# Side-chain replacements in a minibinder for a bacterial metal-binding protein

The starting design is a 64-residue minibinder that rests its second and fourth helices against a metal-binding protein from Pseudomonadota, possibly a single domain of it.

Target: MSTEILVCVLCRPADLPREHPRPGRALLEAVENMALRDGLSFPIRAVECMSGCNRHCTVSLQAHEKFTYMFGDLAADETSAEQILVCAQLHQNSADGLISRDLRPERLRQGILARIPSISLKPIG

Starting design: SMSIAEQLGKMYEEDPKRRLAILFAMYEVGKSDPEVREEMKKLADKIENEAYKNLAKANLKALD

Modelled complex:
């Protein structure tokens, strides 16, 4: 099942000049450009606020029947974009979407804002 | 001529900007090609980038 990458595009530091792109928009573009350049087919979606504005930039990884992760404190640069795409591949290859801390790229180890179970499963006890 | 496994390994070494894509391709081809899985094992031991090393190892485990 393909992992979807959600990037929050609305949060802006109060002191950012108007002519500069919002950090989340810049991060979205970096992820999209790197995925296109490298032929990676993850769905990537711009989303409005995920309530992580004080920990921007924020990104979520989700897929049907997998845990959803929300990460914060990411930067609008190629290093964060690269590590998001690495983590998206880890998430896609994980049956339940869980990714151990040691496997996650450095910027995605700390700063988990949420880890949410899938909406549809009722375990048989 | 080189096998697909040798080609992917060479591409990984020669194109630093495409290393993530090459690891993805090795995972996909490795589903059905044991030689590519063996190349991934050799490559994982040599990778210095921690994130790519961990990804290669996780991808190998996923193919077990």
């Amino acid at each position: 099942m393909s992992t979807e990458i959600l990037v929050c595009v609305l949060c802006r530091p109060a002191d950012l000049p108007r002519e500069h792109p919002r950090p989340g928009r810049a991060l979205l573009e970096a992820v999209e450009n790197m995925a296109l350049r490298d032929g990676l087919s993850f769905p990537i979606r711009a989303v409005e606020c995920m309530s992580g504005c004080n920990r921007h930039c924020t990104v979520s990884l989700q897929a049907h029947e997998k845990f959803t992760y929300m990460f914060g404190d990411l930067a609008a640069d190629e290093t964060s974009a690269e590590q998001i795409l690495v983590c998206a591949q880890l998430h896609q290859n994980s049956a339940d979407g869980l990714i151990s801390r040691d496997l996650r790229p450095e910027r995605l180890r700390q700063g988990i804002l949420a880890r949410i179970p899938s909406i549809s499963l009722k375990p048989i006890g | 001529s080189m096998s697909i496994a040798e080609q992917l390994g060479k591409m990984y070494e020669e194109d630093p900007k495409r290393r993530l894509a090459i690891l993805f391709a090795m995972y996909e081809v490795g589903k059905s090609d044991p030689e590519v899985r063996e190349e991934m094992k050799k490559l994982a031991d040599k990778i210095e980038n921690e994130a790519y090393k961990n990804l290669a190892k996780a991808n190998l485990k996923a193919l077990d």

From helix 2, the binder's L20, F24 and Y27 lie across the target's L40, L85, V86, Q89 and N93. From helix 4, Y52, L55 and N59 meet the target helix running from E82 to N93, while E50, A51 and N54 reach its D102–R109 stretch. The binder's loop residues K17 and R18 sit by the target's R37 and D38.

Structures and outcomes alike are computed, with each replacement's effect inferred from the modelled interface rather than measured. Each candidate is made from, and compared with, the working design, the best one so far.

## L55Q

What does glutamine do at binder position 55? Computed binding goes down sharply. Leucine packs against the target's V86, Q89 and L90, whereas the glutamine candidate has no reliable pose. A polar amide probably suits this largely oily patch poorly.

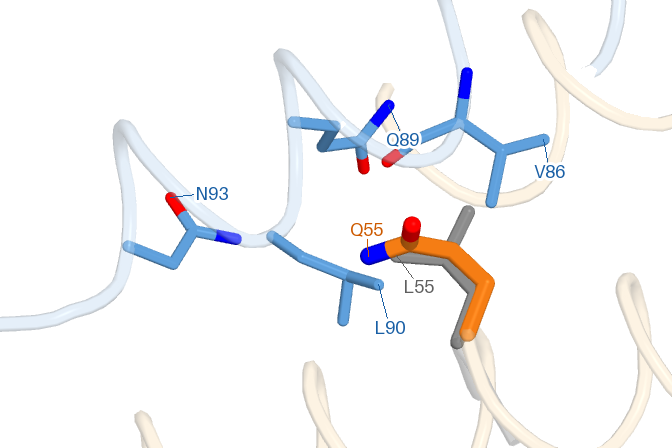
L55Q laid onto the earlier pose, with the old side chain gray, the new one orange and the target's V86, Q89, L90 and N93 blue. Here and below, any dashes link polar atoms that lie close in one sampled model; only those that persist from model to model count as bonds in the text.

## L55T

How does threonine fare at the same position? It scores far below the working design, and the binder cannot be placed with confidence. Short, branched and partly polar, threonine probably cannot cover the target's V86 and L90 as leucine does.

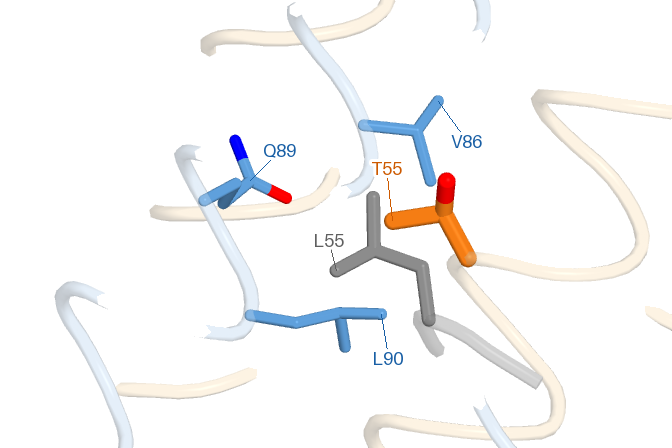
L55T beside the target's V86, Q89 and L90.

## N54P

What follows from proline at binder position 54? Predicted binding is reduced, and the pose becomes uncertain. Asparagine hydrogen-bonds to the backbone of the target's D102 and rests on L103. Proline cannot donate that bond and may also distort helix 4.

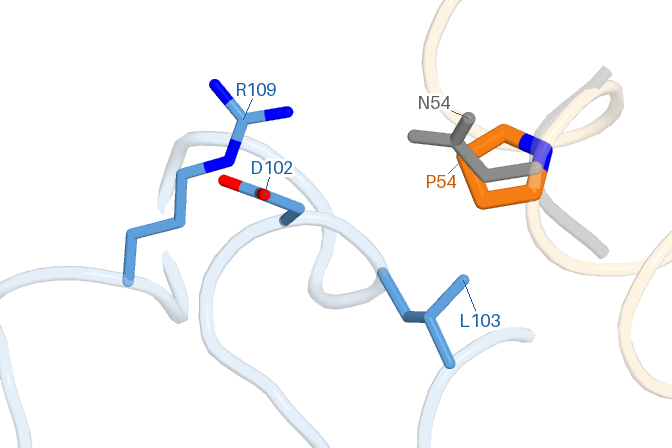
N54P with the target's D102, L103 and R109.

## A62L

What happens when the binder's A62 becomes leucine? Predicted binding is essentially unchanged. Alanine only grazes the target's N93, while leucine packs against it. The binder's A51 also gains the target's V86, but its F24 loses L40, so the changes may cancel. Alanine stays.

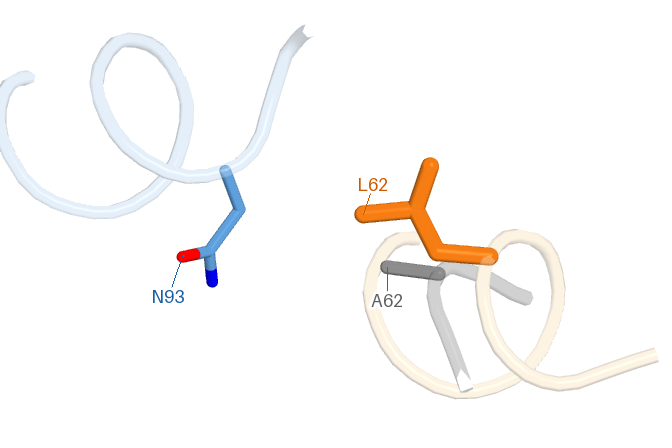
A62L next to the target's N93.

## L55F

How does an aromatic ring do at binder position 55? The calculation strongly disfavors it and finds no dependable pose. Phenylalanine is hydrophobic, but broader and more rigid than leucine. Together with glutamine and threonine, it suggests that the target's V86, Q89 and L90 select for shape as well as oiliness.

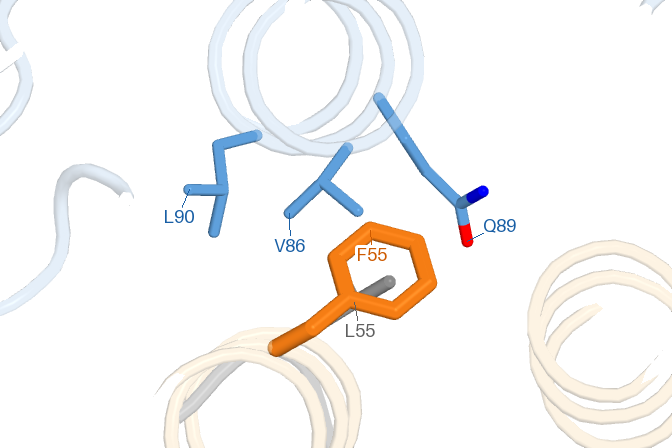
L55F laid onto the earlier pose, with the target's V86, Q89 and L90.

## N59D

What does a negative charge do at binder position 59? The candidate scores level with the working design and is set aside. Asparagine hydrogen-bonds to the target's N93, and aspartate accepts bonds from both Q89 and N93. The binder's Y27 also bonds to N93, but its K17 and R18 lose their bonds to the target's R37, and its L20 leaves L85, perhaps offsetting the gains.

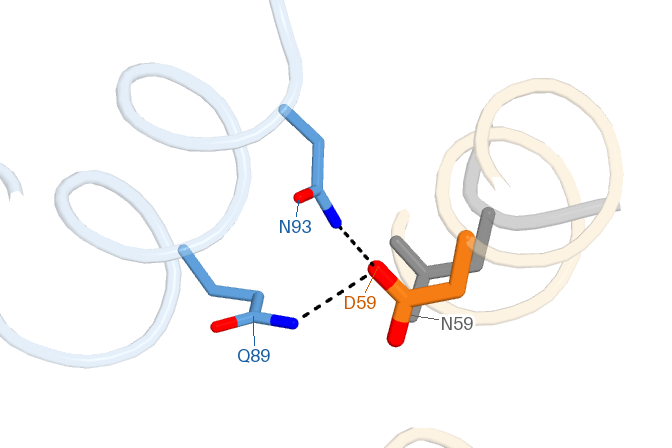
N59D with the target's Q89 and N93.

## R18E

What comes of reversing the charge at binder position 18? The replacement is expected to hurt, and it leaves the pose in doubt. Arginine forms a salt bridge with the target's D38, packs on R37 and hydrogen-bonds to that residue's backbone. Glutamate cannot reproduce this arrangement and may repel D38.

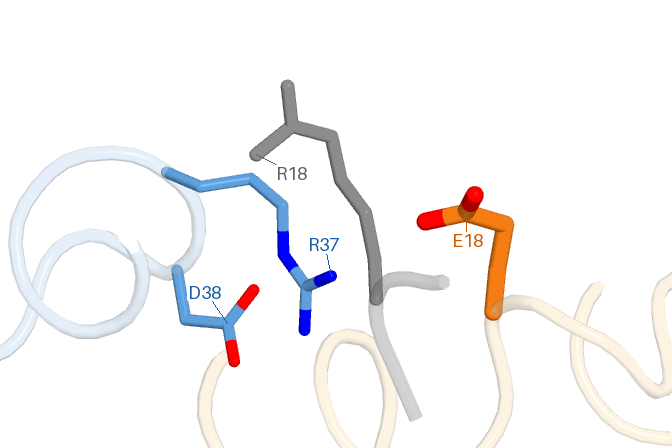
R18E near the target's R37 and D38.

## K17D

And a charge reversal at binder position 17? Computed binding holds steady. Lysine's backbone hydrogen bond to the target's R37 gives way to aspartate's packing and salt bridge with it, while the binder's F24 loses the target's L40. The charges are complementary, yet there is no net gain, and lysine stays.

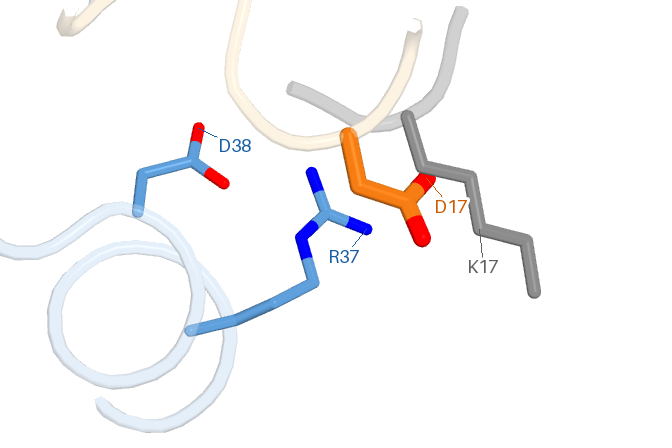
K17D near the target's R37 and D38.

## L23Q

What does glutamine do at binder position 23? Predicted binding is greatly reduced, with no trustworthy pose. Leucine only brushes the target's Q89, so interface contacts do not explain the loss. It may instead support the binder's own fold.

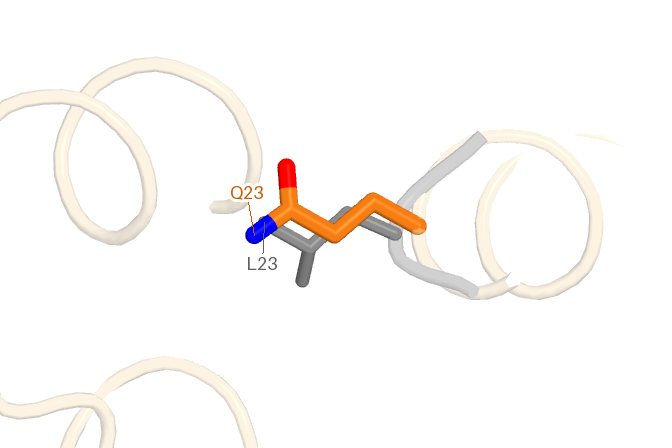
L23Q, with no target residue close enough to be drawn.

## R18N

How does a neutral amide fare at binder position 18? It scores below the working design and yields no settled pose. Asparagine lacks arginine's reach and charge, which in this design probably help hold the loop against the target's R37 and D38.

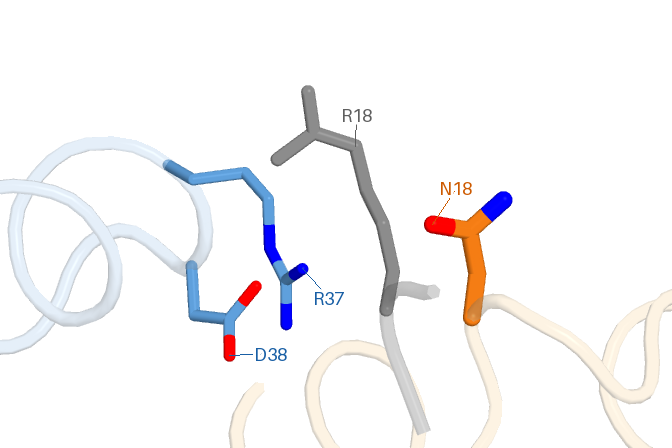
R18N beside the target's R37 and D38.

## N54H

What is the effect of histidine at binder position 54? Computed binding goes down, and the placement is unreliable. Histidine can donate a hydrogen bond, but its ring may not fit where asparagine meets the target's D102 backbone and L103. As with proline, the likely cost is that precise contact.

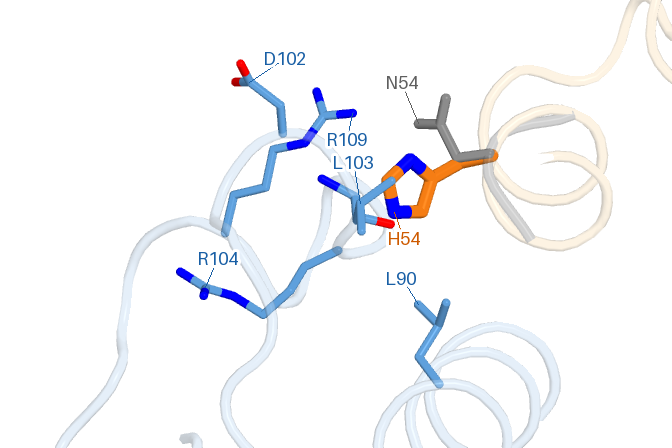
N54H laid onto the earlier pose, with the target's L90, D102, L103, R104 and R109.

## E50D

What happens when the acid at binder position 50 is shortened? Predicted binding is about the same, so glutamate stays. Its salt bridge with the target's R109 disappears, and aspartate finds no lasting partner. That bridge apparently contributes little.

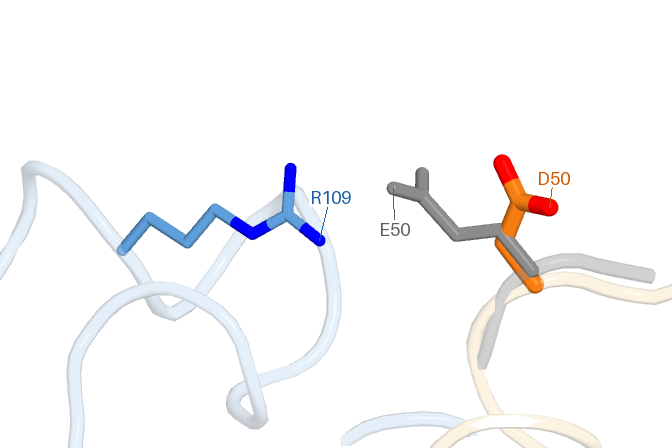
E50D with the target's R109.

## A58S

What does a hydroxyl do at binder position 58? Computed binding goes up sharply, and this candidate becomes the working design. Alanine makes only slight contact with the target's L90, while serine hydrogen-bonds to N93 through both side chain and backbone. The binder's N59 and A62 now pack on the target's Q89 and N93, respectively.

Farther away, the binder's L20 trades the target's L40 for E82, and its K17 and R18 lose their hydrogen bonds to R37. The gain plausibly comes from helix 4 seating more closely around the target's N93.

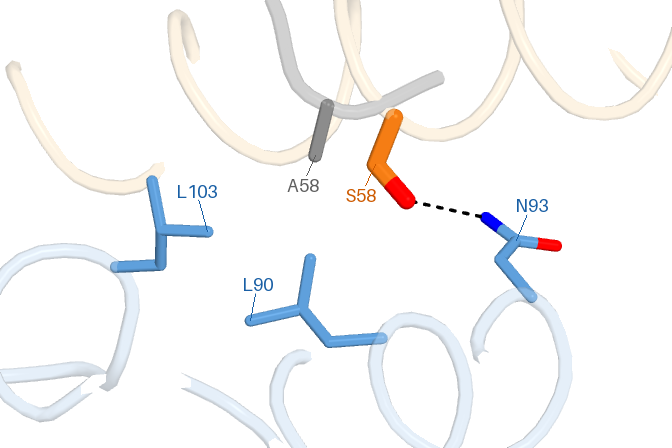
A58S among the target's L90, N93 and L103.

## R18N with S58 in place

How does asparagine at binder position 18 fare in this setting? Predicted binding is effectively unchanged, and arginine is retained. Neither side chain holds a steady target contact now. The earlier penalty seems to have depended on arginine being engaged, so a replacement's effect can change with the pose.

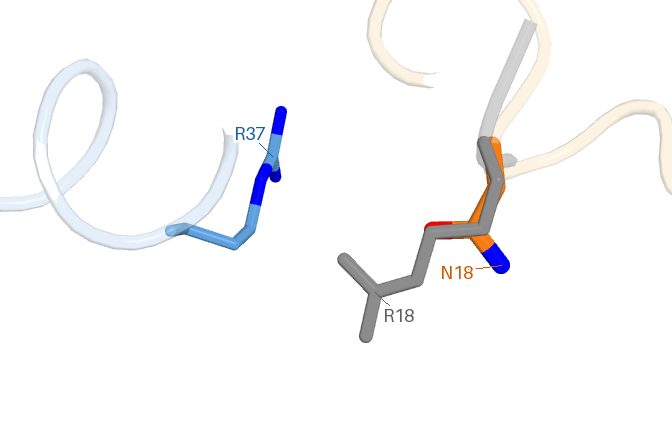
R18N near the target's R37.

## S58Y

What does tyrosine do at binder position 58? It scores far below the working design. Serine's hydrogen bonds to the target's N93 give way to packing on L90, N93, S94 and L103 and a bond to S94. Other contacts shift too: the binder's N59 leaves the target's Q89, and its L20 moves from E82 to L40 and L85. Despite touching more of the target, the ring probably prevents the close seating that a small residue allows.

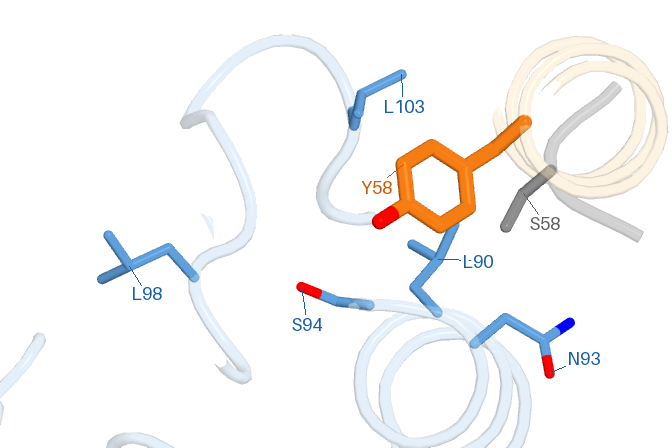
S58Y with the target's L90, N93, S94, L98 and L103.

## F24G

What follows from removing the side chain at binder position 24? Predicted binding is improved, and the working design now carries A58S+F24G. Phenylalanine packs on the target's L40, F42 and Q89, whereas glycine makes a backbone hydrogen bond to Q89. The binder's L20 also bonds to Q89 through its backbone and exchanges E82 for L40 and L85.

Removing the ring may let the target's Q89 reach the backbone of helix 2. The gain comes even though the binder's S58 loses a hydrogen bond to the target's N93 and its A21 loses packing on D38.

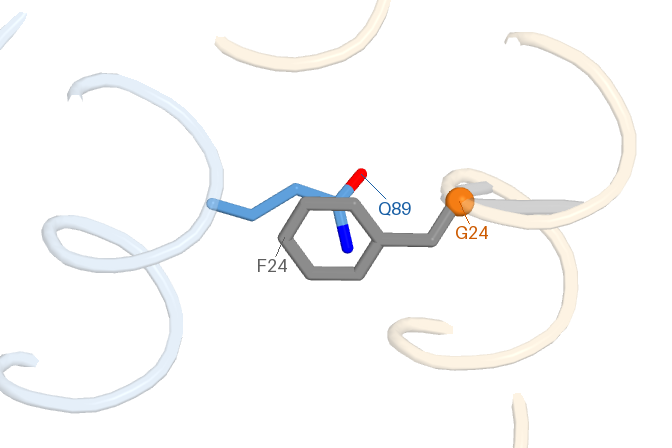
F24G by the target's Q89, with the old binder laid onto the new pose.

## A21G

What does glycine do at binder position 21? It is disfavored by the calculation. Alanine lightly touches the target's D38, G39 and L40, and glycine gains a backbone hydrogen bond to D38. The contacts do not account for the drop, though another glycine may loosen helix 2.

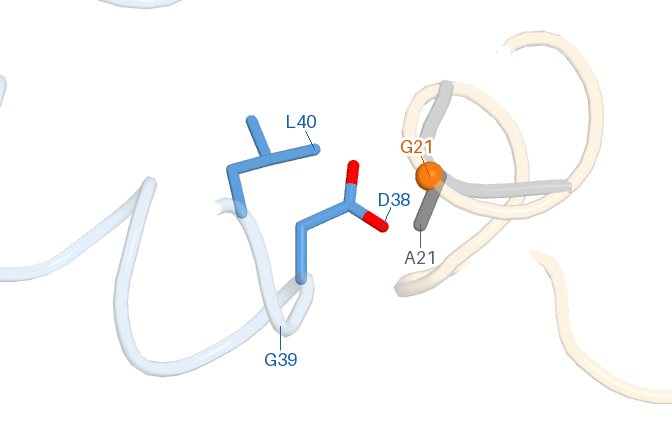
A21G beside the target's D38, G39 and L40.

## What this target wants from a binder

The best design overall carries F24G+A58S. It scores far above the start and has a confidently predicted interface.

Final design: SMSIAEQLGKMYEEDPKRRLAILGAMYEVGKSDPEVREEMKKLADKIENEAYKNLAKSNLKALD

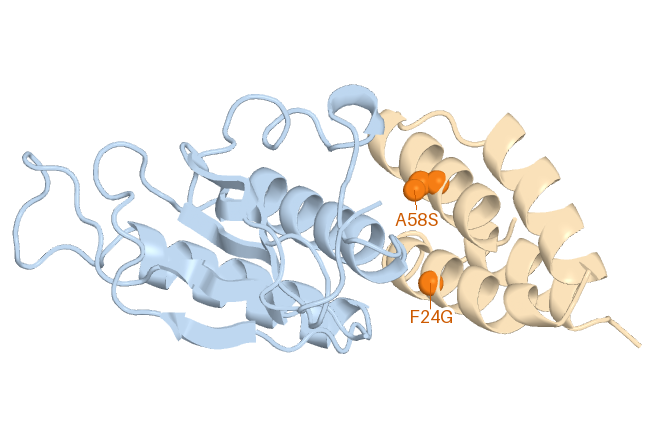
The final complex, with the target pale blue, the binder pale orange and the side chains that differ from the start as orange spheres.

The predictions favor a binder seated closely along the target's E82–N93 helix. Binder position 55 wants leucine against the target's V86 and L90, and position 54 wants asparagine at the D102 backbone. The binder's L20, Y27, Y52 and N59 complete the main contact surface, though of these only N59 is varied here, and it tolerates aspartate.

Small residues are favored near the target's Q89 and N93: glycine at binder position 24 and serine at 58, although serine's bonds to N93 are not a steady feature of the final model. Charge pairing at the edges appears less important, with binder positions 17 and 50 tolerating the replacements tried and position 18 mattering only while engaged.

The calculation argues against polar or aromatic replacements at binder position 55, proline or histidine at 54, a bulky ring at 58, glycine at 21, and glutamine at 23, where leucine seems needed despite hardly meeting the target.